User: How does this antibody Fv sit on its target, a bacterial 2-oxoacid:acceptor oxidoreductase?

Target: MEKKKKAIEVEINKEFCKGCSFCVDSCPKECLIMGEEINSVGYNFPVFINQEDCTGCGACSFLCPDIAIEVYQVV

Starting design: VH: QVQLVQSGAEVKKPGASVKVSCKASGYNIKYRSINWMRQAPGQGLEWMGWILEYERSSKYADKFQGRVTFTLDTSISTAYMELSRLRSDDTAVYYCARLGRSRSDRNYWGQGTLVTVSS VL: DVVMTQSPLSLPVTLGQPASISCRSSQSLVNSGGINLLHWYLQKPGQSPQLLIYKASNRASGVPDRFSGSGSGTDFTLKISRVEAEDVGVYYCMQDFQNTRTFGQGTKLEIK

The two are predicted to dock like this:
């Protein structure tokens, strides 16, 4: 059960992102950082790190004003 | 306790190169950019660029493009800035810093490295 | 390139009096979430710069509440309600809106 904890995936559609960083600021496990790269329209976007610490709470997806983030469990 | 510790002061002649090191502790340097700044005596802060290993990318301010190179050695948690073809107006204190971009990502600055370029 | 312009560049102030520093950018620094990516630093004599205000109006940890930041878009202000001797140094605004960073020229605050 413990070793078989299901992986959580946080998928970021970088081209939708406009760089507000709400998702980074809201993550209680610090699984997101703002990268330095910019998307095709000139905005920074978050990067999913520390996947093993992610609880799948969905706060990042809920708070994203540009609907750029999807959180789901990987079988 | 994030900490950035830089290499010691250097004196160089015009035309030489200098390589300043910045050893990071208390975090994994792969996941946060290292920014480089300089400050000539009696003058303001000037951004030189950043390097971020996770994105395998770097950016140099236009003024330094072609003369500056940033590298990382993540195995010893150390960033490097190399500036070539030094001129006397490159005399400055050089800083490395982790400049946070969010509430959870704090600011940390190295102590500065004086580089003096004189004939 | 984003240009940051501070005024004044020299700011002599009487102890206990208010001080105000202006910073203007050549382009808007507001992102899609309404957040202004403009920060204020203080460099005290002989020290590395330290963060005072981030995202235009948020005090960094340990910064006294006599410091406040305001503004949006292209025009930003740092205010000190009552200047103390320890506030002497050079103040910089800095933008990090996209993949570059730009400091203002600096404002040297001195006690007159």
């Amino acid at each position: 059960m413990e070793k078989k904890k299901k992986a959580i995936e946080v998928e970021i559609n970088k081209e939708f992102c406009k760089g507000c960083s709400f998702c980074v600021d809201s993550c209680p496990k610090e699984c997101l950082i703002m990268g330095e790269e910019i998307n095709s329209v000139g905005y920074n976007f978050p990067v999913f790190i520390n996947q093993e610490d992610c609880t799948g709470c969905g706060a990042c997806s809920f708070l994203c004003p540009d609907i750029a983030i999807e959180v789901y469990q990987v079988v | 306790q994030v900490q950035l510790v830089q290499s010691g002061a250097e004196v160089k002649k015009p035309g030489a190169s200098v390589k300043v090191s910045c050893k990071a502790s208390g975090y994994n340097i792969k996941y946060r950019s290292i920014n480089w700044m300089r400050q000539a005596p009696g003058q303001g802060l000037e951004w030189m660029g950043w390097i971020l290993e996770y994105e395998r990318s770097s950016k140099y301010a236009d003024k330094f493009q072609g003369r500056v190179t940033f590298t990382l050695d993540t195995s010893i948690s150390t960033a490097y800035m190399e500036l070539s073809r030094l001129r006397s107006d490159d005399t400055a204190v050089y800083y490395c810093a982790r400049l946070g971009r969010s509430r959870s990502d704090r600011n940390y600055w190295g102590q500065g490295t004086l580089v003096t370029v004189s004939s | 390139d984003v240009v940051m312009t501070q005024s004044p560049l020299s700011l002599p102030v009487t102890l206990g009096q208010p001080a105000s520093i202006s910073c203007r950018s050549s382009q808007s620094l507001v992102n899609s979430g309404g957040i202004n990516l403009l920060h204020w630093y203080l460099q005290k004599p002989g020290q590395s710069p330290q963060l005072l205000i981030y995202k235009a109006s948020n005090r960094a940890s340990g910064v006294p509440d006599r410091f406040s930041g305001s503004g949006s878009g292209t025009d930003f202000t740092l205010k000190i309600s009552r200047v103390e001797a320890e506030d002497v140094g050079v103040y910089y605004c800095m933008q990090d809106f996209q993949n570059t960073r730009t400091f203002g020229q600096g404002t040297k605050l001195e006690i007159k």

Advisor: Every structure and effect here is a prediction, with no measurements behind it. Numbering is sequential along each chain; binder residues carry HC (heavy chain) or LC (light chain).

Target Glu36 is surrounded: HC Arg101 and LC Arg101 form salt bridges to it, HC Ser33 adds a hydrogen bond, and HC Trp50 and HC Leu52 pack alongside. Heavy-chain loops also cover hydrophobic target Ile33, Val47 and Ile49, while the first light-chain loop meets target Lys18 and Gly19.

User: What do HC W50R and HC Y54L do?

Advisor: Computed binding goes down sharply against the start, our reference. HC Trp50 lies against target Glu36, and HC Tyr54 touches target Val47 and hydrogen-bonds to target Phe48's backbone. The mutant has no reliable pose, so the cause stays unclear.

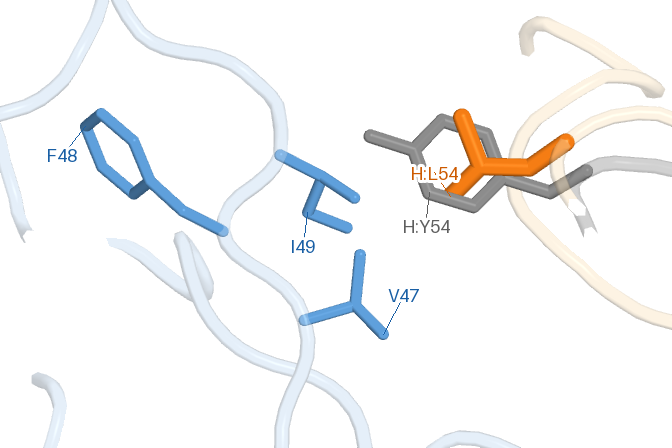
HC Y54L, old side chain gray and new orange, with target Val47, Phe48 and Ile49 in blue. Only one of the repeated predictions is pictured each time, with dashes for its possible hydrogen bonds; the text counts only contacts that most of the models share.

User: And HC S33R with LC N99E?

Advisor: This design ranks far lower and cannot be placed confidently. In the reference, HC Ser33 hydrogen-bonds to target Glu36 and LC Asn99 touches target Ile38. Arginine complements glutamate's charge but may be too large here.

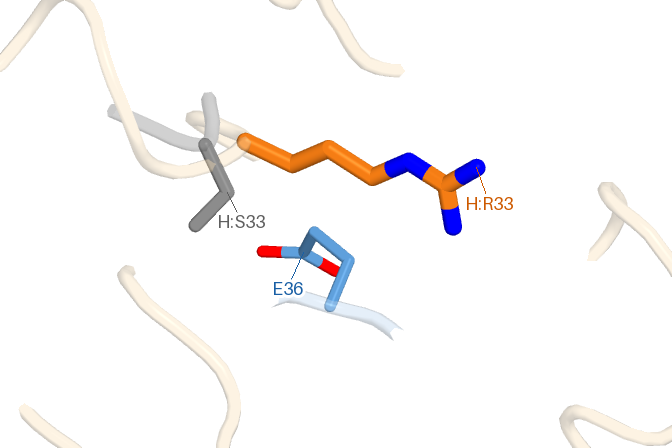
HC S33R beside target Glu36.

User: What about HC Y31F and LC S32P?

Advisor: Computed binding is about unchanged, so the reference stays. HC Phe31 keeps the contact with target Ile49 without the hydroxyl. LC Pro32 loses serine's hydrogen bond to target Lys18's backbone but adds packing against target Tyr43, perhaps an even trade.

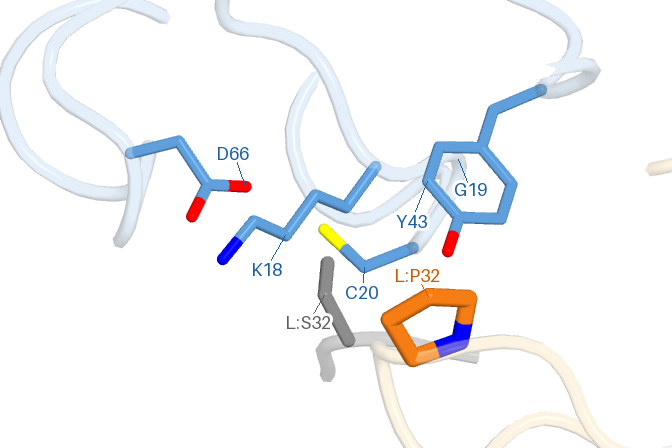
LC S32P near target Lys18 and Tyr43.

User: How do HC L52I and LC Q98Y fare?

Advisor: They rank about level and are not kept. HC Ile52 touches target Glu36 as leucine does. LC Tyr98 gives up glutamine's packing and hydrogen bond at target Gly42, suggesting these are dispensable, though a new hydrogen bond from HC Trp50 to target Glu36 may compensate.

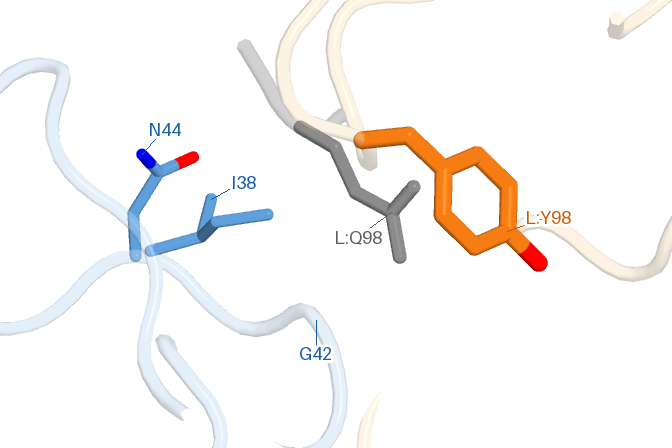
LC Q98Y with target Ile38, Gly42 and Asn44.

User: What happens with HC S57R, LC D96F and LC R101F?

Advisor: There is a large predicted loss, with no dependable pose. The mutations remove HC Ser57's hydrogen bond to target Glu37 and LC Arg101's salt bridge to target Glu36; LC Asp96 only grazes target Asn44. Losing polar partners plausibly hurts on this acidic surface.

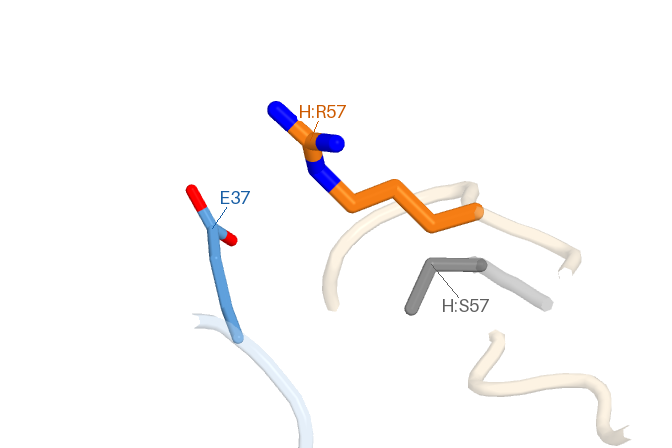
HC S57R beside target Glu37.

User: And HC Y31D with HC S102G?

Advisor: Computed binding goes up greatly, and this becomes the reference. Both residues shrink, largely leaving target Ile49 and Val24 respectively. Nearby, HC Arg101 trades its hydrogen bond to target Asn44 for bonds to the backbone of target Met34 and Gly35, and HC Arg103 swaps one at target Asp25 for one at target Cys27. Glycine may let the loop settle differently, but neither mutation is tested alone.

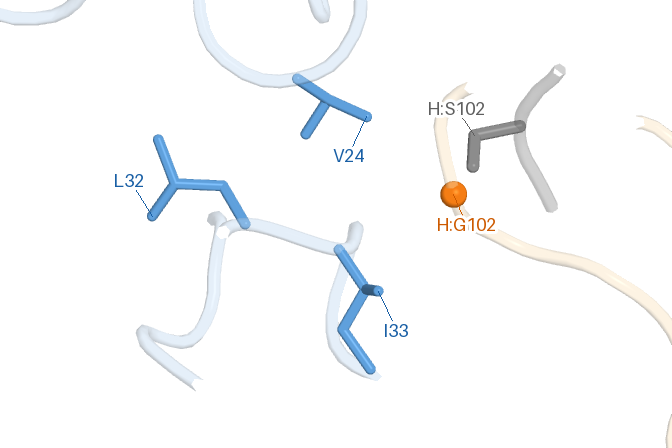
HC S102G with target Val24, Leu32 and Ile33, the old binder overlaid on the new pose.

User: What do HC N35R and LC N99W do?

Advisor: They are computed to be strongly unfavorable, and the pose is uncertain. HC Asn35 only just reaches target Glu36, and LC Asn99 rests against target Ile38. Much larger replacements may crowd the interface.

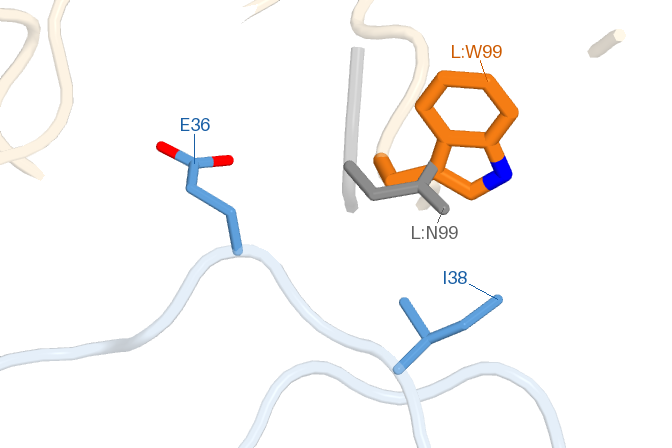
LC N99W near target Glu36 and Ile38.

User: How about HC R32Y and LC N31F?

Advisor: The design ranks far lower. HC Tyr32 retains arginine's contact with target Ile33. LC Phe31 lies against target Gly19 and Tyr43 but cannot make asparagine's hydrogen bonds to target Gly19 and Ser21, a plausible cost. The heavy chain's hydrogen bonds to target Cys27, Met34 and Gly35 also disappear.

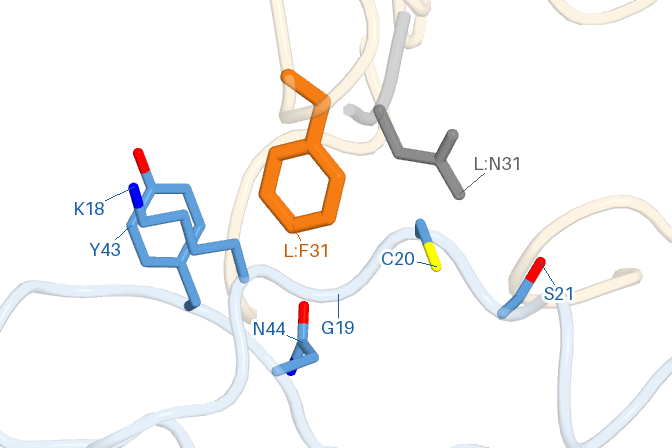
LC N31F with target Gly19, Ser21 and Tyr43.

User: And HC W50Y, LC N31L and LC R101Y?

Advisor: Computed binding goes down steeply, with no trustworthy pose to inspect. Two partners of target Glu36 change, removing a salt bridge, and leucine lacks the amide that bonds to target Gly19 and Ser21. Any of these could contribute.

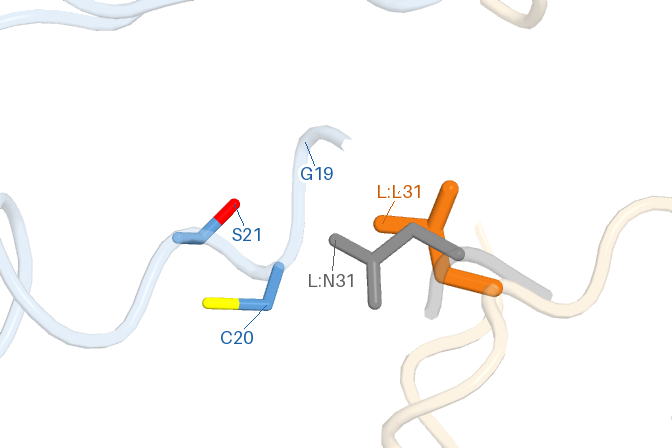
LC N31L with target Gly19, Cys20 and Ser21, the variant overlaid on the earlier design's pose.

User: What comes of HC Y54V and LC S32G?

Advisor: They give a predicted gain, and both enter the reference. HC Val54 touches target Val47 and Ile49, where tyrosine reaches only the former, and HC Leu52 now meets target Ile33. A compact branched side chain may suit this hydrophobic patch. LC Gly32 replaces serine's hydrogen bonds to target Lys18 and Cys20 with a backbone-to-backbone bond to that lysine. HC Arg101, however, loses its bonds to target Met34 and Gly35.

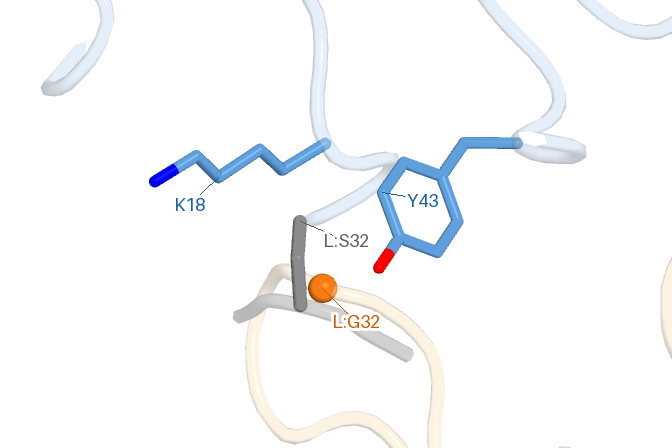
LC S32G with target Lys18 and Tyr43, the old binder overlaid on the new pose.

User: What about HC D31S and HC R32K?

Advisor: This design ranks lower. The new residues still touch target Ile49 and Ile33 respectively, while LC Asn99 loses contact with target Ile38. The contacts do not clearly explain the result.

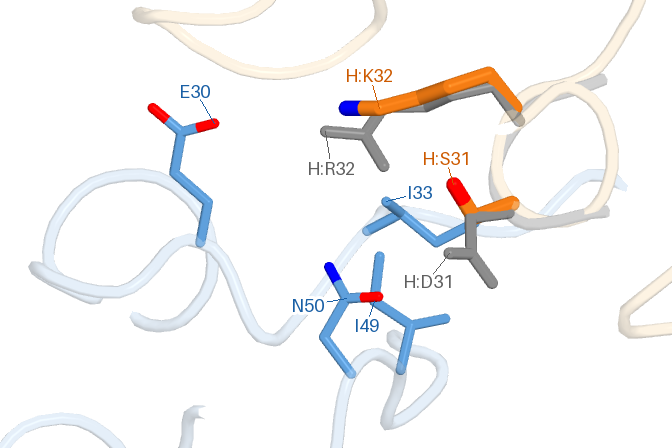
HC D31S and HC R32K near target Ile33 and Ile49.

User: How do HC S33V, HC W50N and LC K55Y fare?

Advisor: The predicted loss is large. HC Val33 touches target Glu36 without serine's hydrogen bond, while HC Asn50 supplies one in place of tryptophan's packing. LC Tyr55 loses lysine's bond to target Ser21, and bonds to target Glu37 and Asn44 also vanish. The polar network seems broadly disturbed.

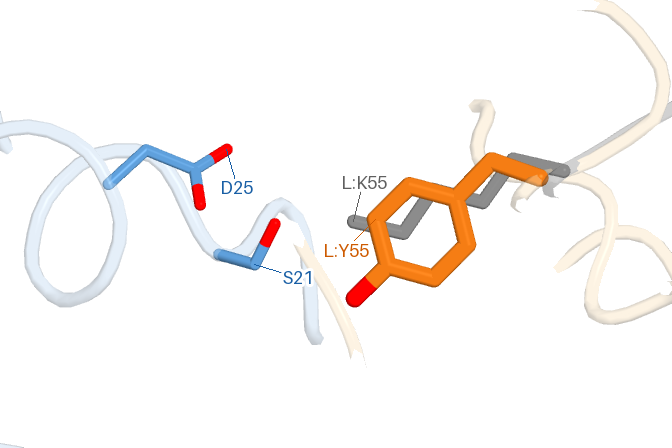
LC K55Y with target Ser21 and Asp25.

User: And HC R101T, HC G102L and LC R101A?

Advisor: Computed binding goes down. Both salt bridges to target Glu36 disappear, and neither arginine's replacement holds a steady contact. HC Leu102 packs against target Val24 and Met34, where glycine offers little, but apparently cannot compensate.

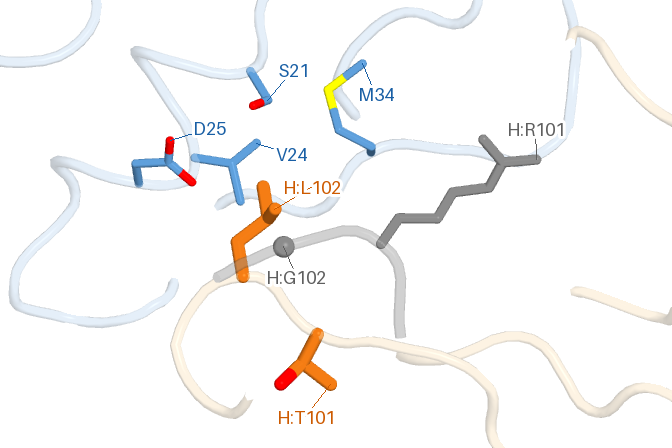
HC R101T and HC G102L with target Val24 and Met34, the old binder overlaid on the new pose.

User: What do HC R32Y, LC I35V and LC Q98A do?

Advisor: The design ranks higher and becomes the reference. HC Tyr32 spans target Ile33 and Ile49, where arginine touches only the former. LC Val35 keeps the contact with target Cys20. LC Ala98 drops glutamine's contacts with target Ile38 and Gly42, but its backbone still bonds to target Asn44. HC Arg101 regains its bonds to target Met34 and Gly35. Since HC R32Y is tolerated here, LC N31F looks the likelier cause of that earlier pair's predicted loss.

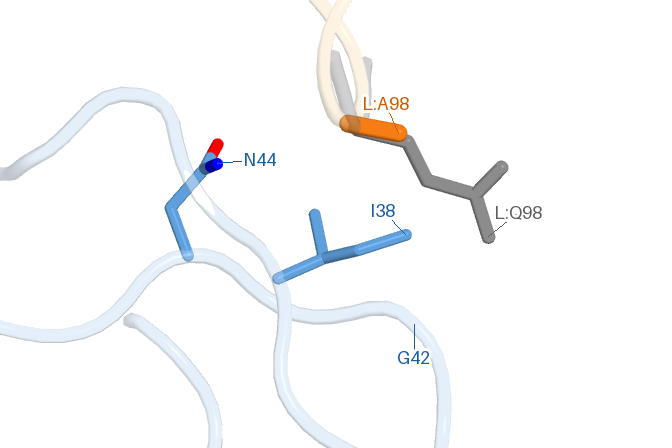
LC Q98A with target Ile38, Gly42 and Asn44.

User: What about HC L52F, HC R101N and LC G33L?

Advisor: They are computed to be strongly unfavorable. HC Phe52 leaves target Ile33 for target Gly35 and Val47. HC Asn101 offers target Glu36 a neutral hydrogen bond instead of a salt bridge. LC Leu33 touches target Lys18, Cys20 and Pro65 but loses glycine's backbone bond to that lysine. Added packing apparently cannot replace these interactions.

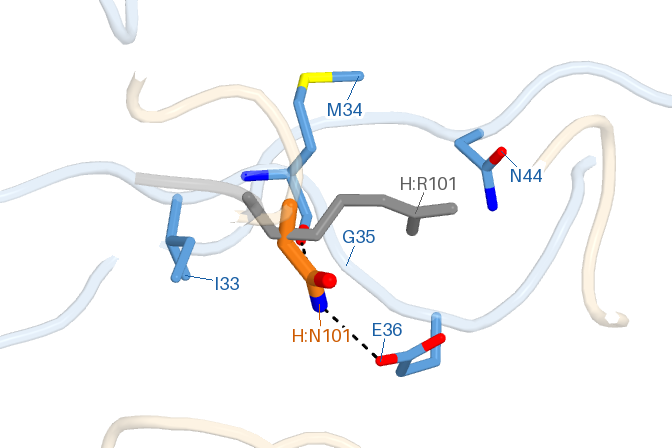
HC R101N near target Met34, Gly35 and Glu36.

User: Which design is best overall, and what does this target want?

Advisor: The best carries HC Y31D, HC R32Y, HC Y54V, HC S102G, LC S32G, LC I35V and LC Q98A. It ranks far higher than the start, with a confidently predicted interface.

Final design: VH: QVQLVQSGAEVKKPGASVKVSCKASGYNIKDYSINWMRQAPGQGLEWMGWILEVERSSKYADKFQGRVTFTLDTSISTAYMELSRLRSDDTAVYYCARLGRGRSDRNYWGQGTLVTVSS VL: DVVMTQSPLSLPVTLGQPASISCRSSQSLVNGGGVNLLHWYLQKPGQSPQLLIYKASNRASGVPDRFSGSGSGTDFTLKISRVEAEDVGVYYCMQDFANTRTFGQGTKLEIK

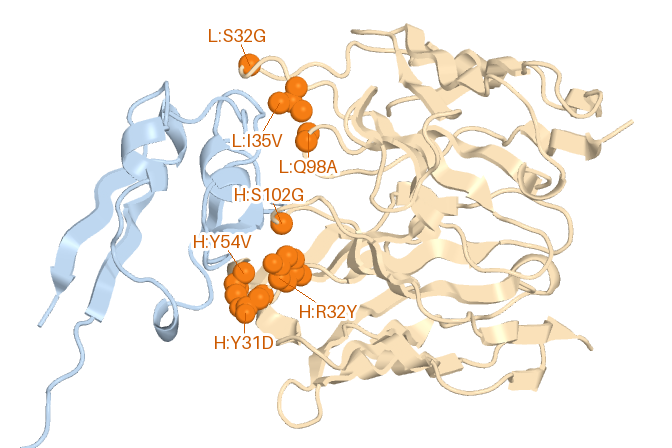
The final complex, target pale blue and binder pale orange, with side chains differing from the start as orange spheres.

Because the mutations come in groups, individual preferences are inferences. The predictions favor arginines at HC 101 and LC 101 facing target Glu36, supported by HC Ser33 and HC Trp50, with HC Ser57 bonding to target Glu37. They favor HC Tyr32, HC Leu52 and compact HC Val54 over target Ile33, Val47 and Ile49, with HC Asp31 at the edge. Along target Lys18 to Ser21, they favor hydrogen bonds from LC Asn31, LC Lys55 and the backbones of LC Gly32 and LC Gly33. Small residues suit HC 102 and LC 98.

The predictions argue against removing either salt bridge to target Glu36, putting bulky residues at HC 33, HC 35 or LC 99, and trading the polar partners of target Gly19 and Ser21 for hydrophobic bulk.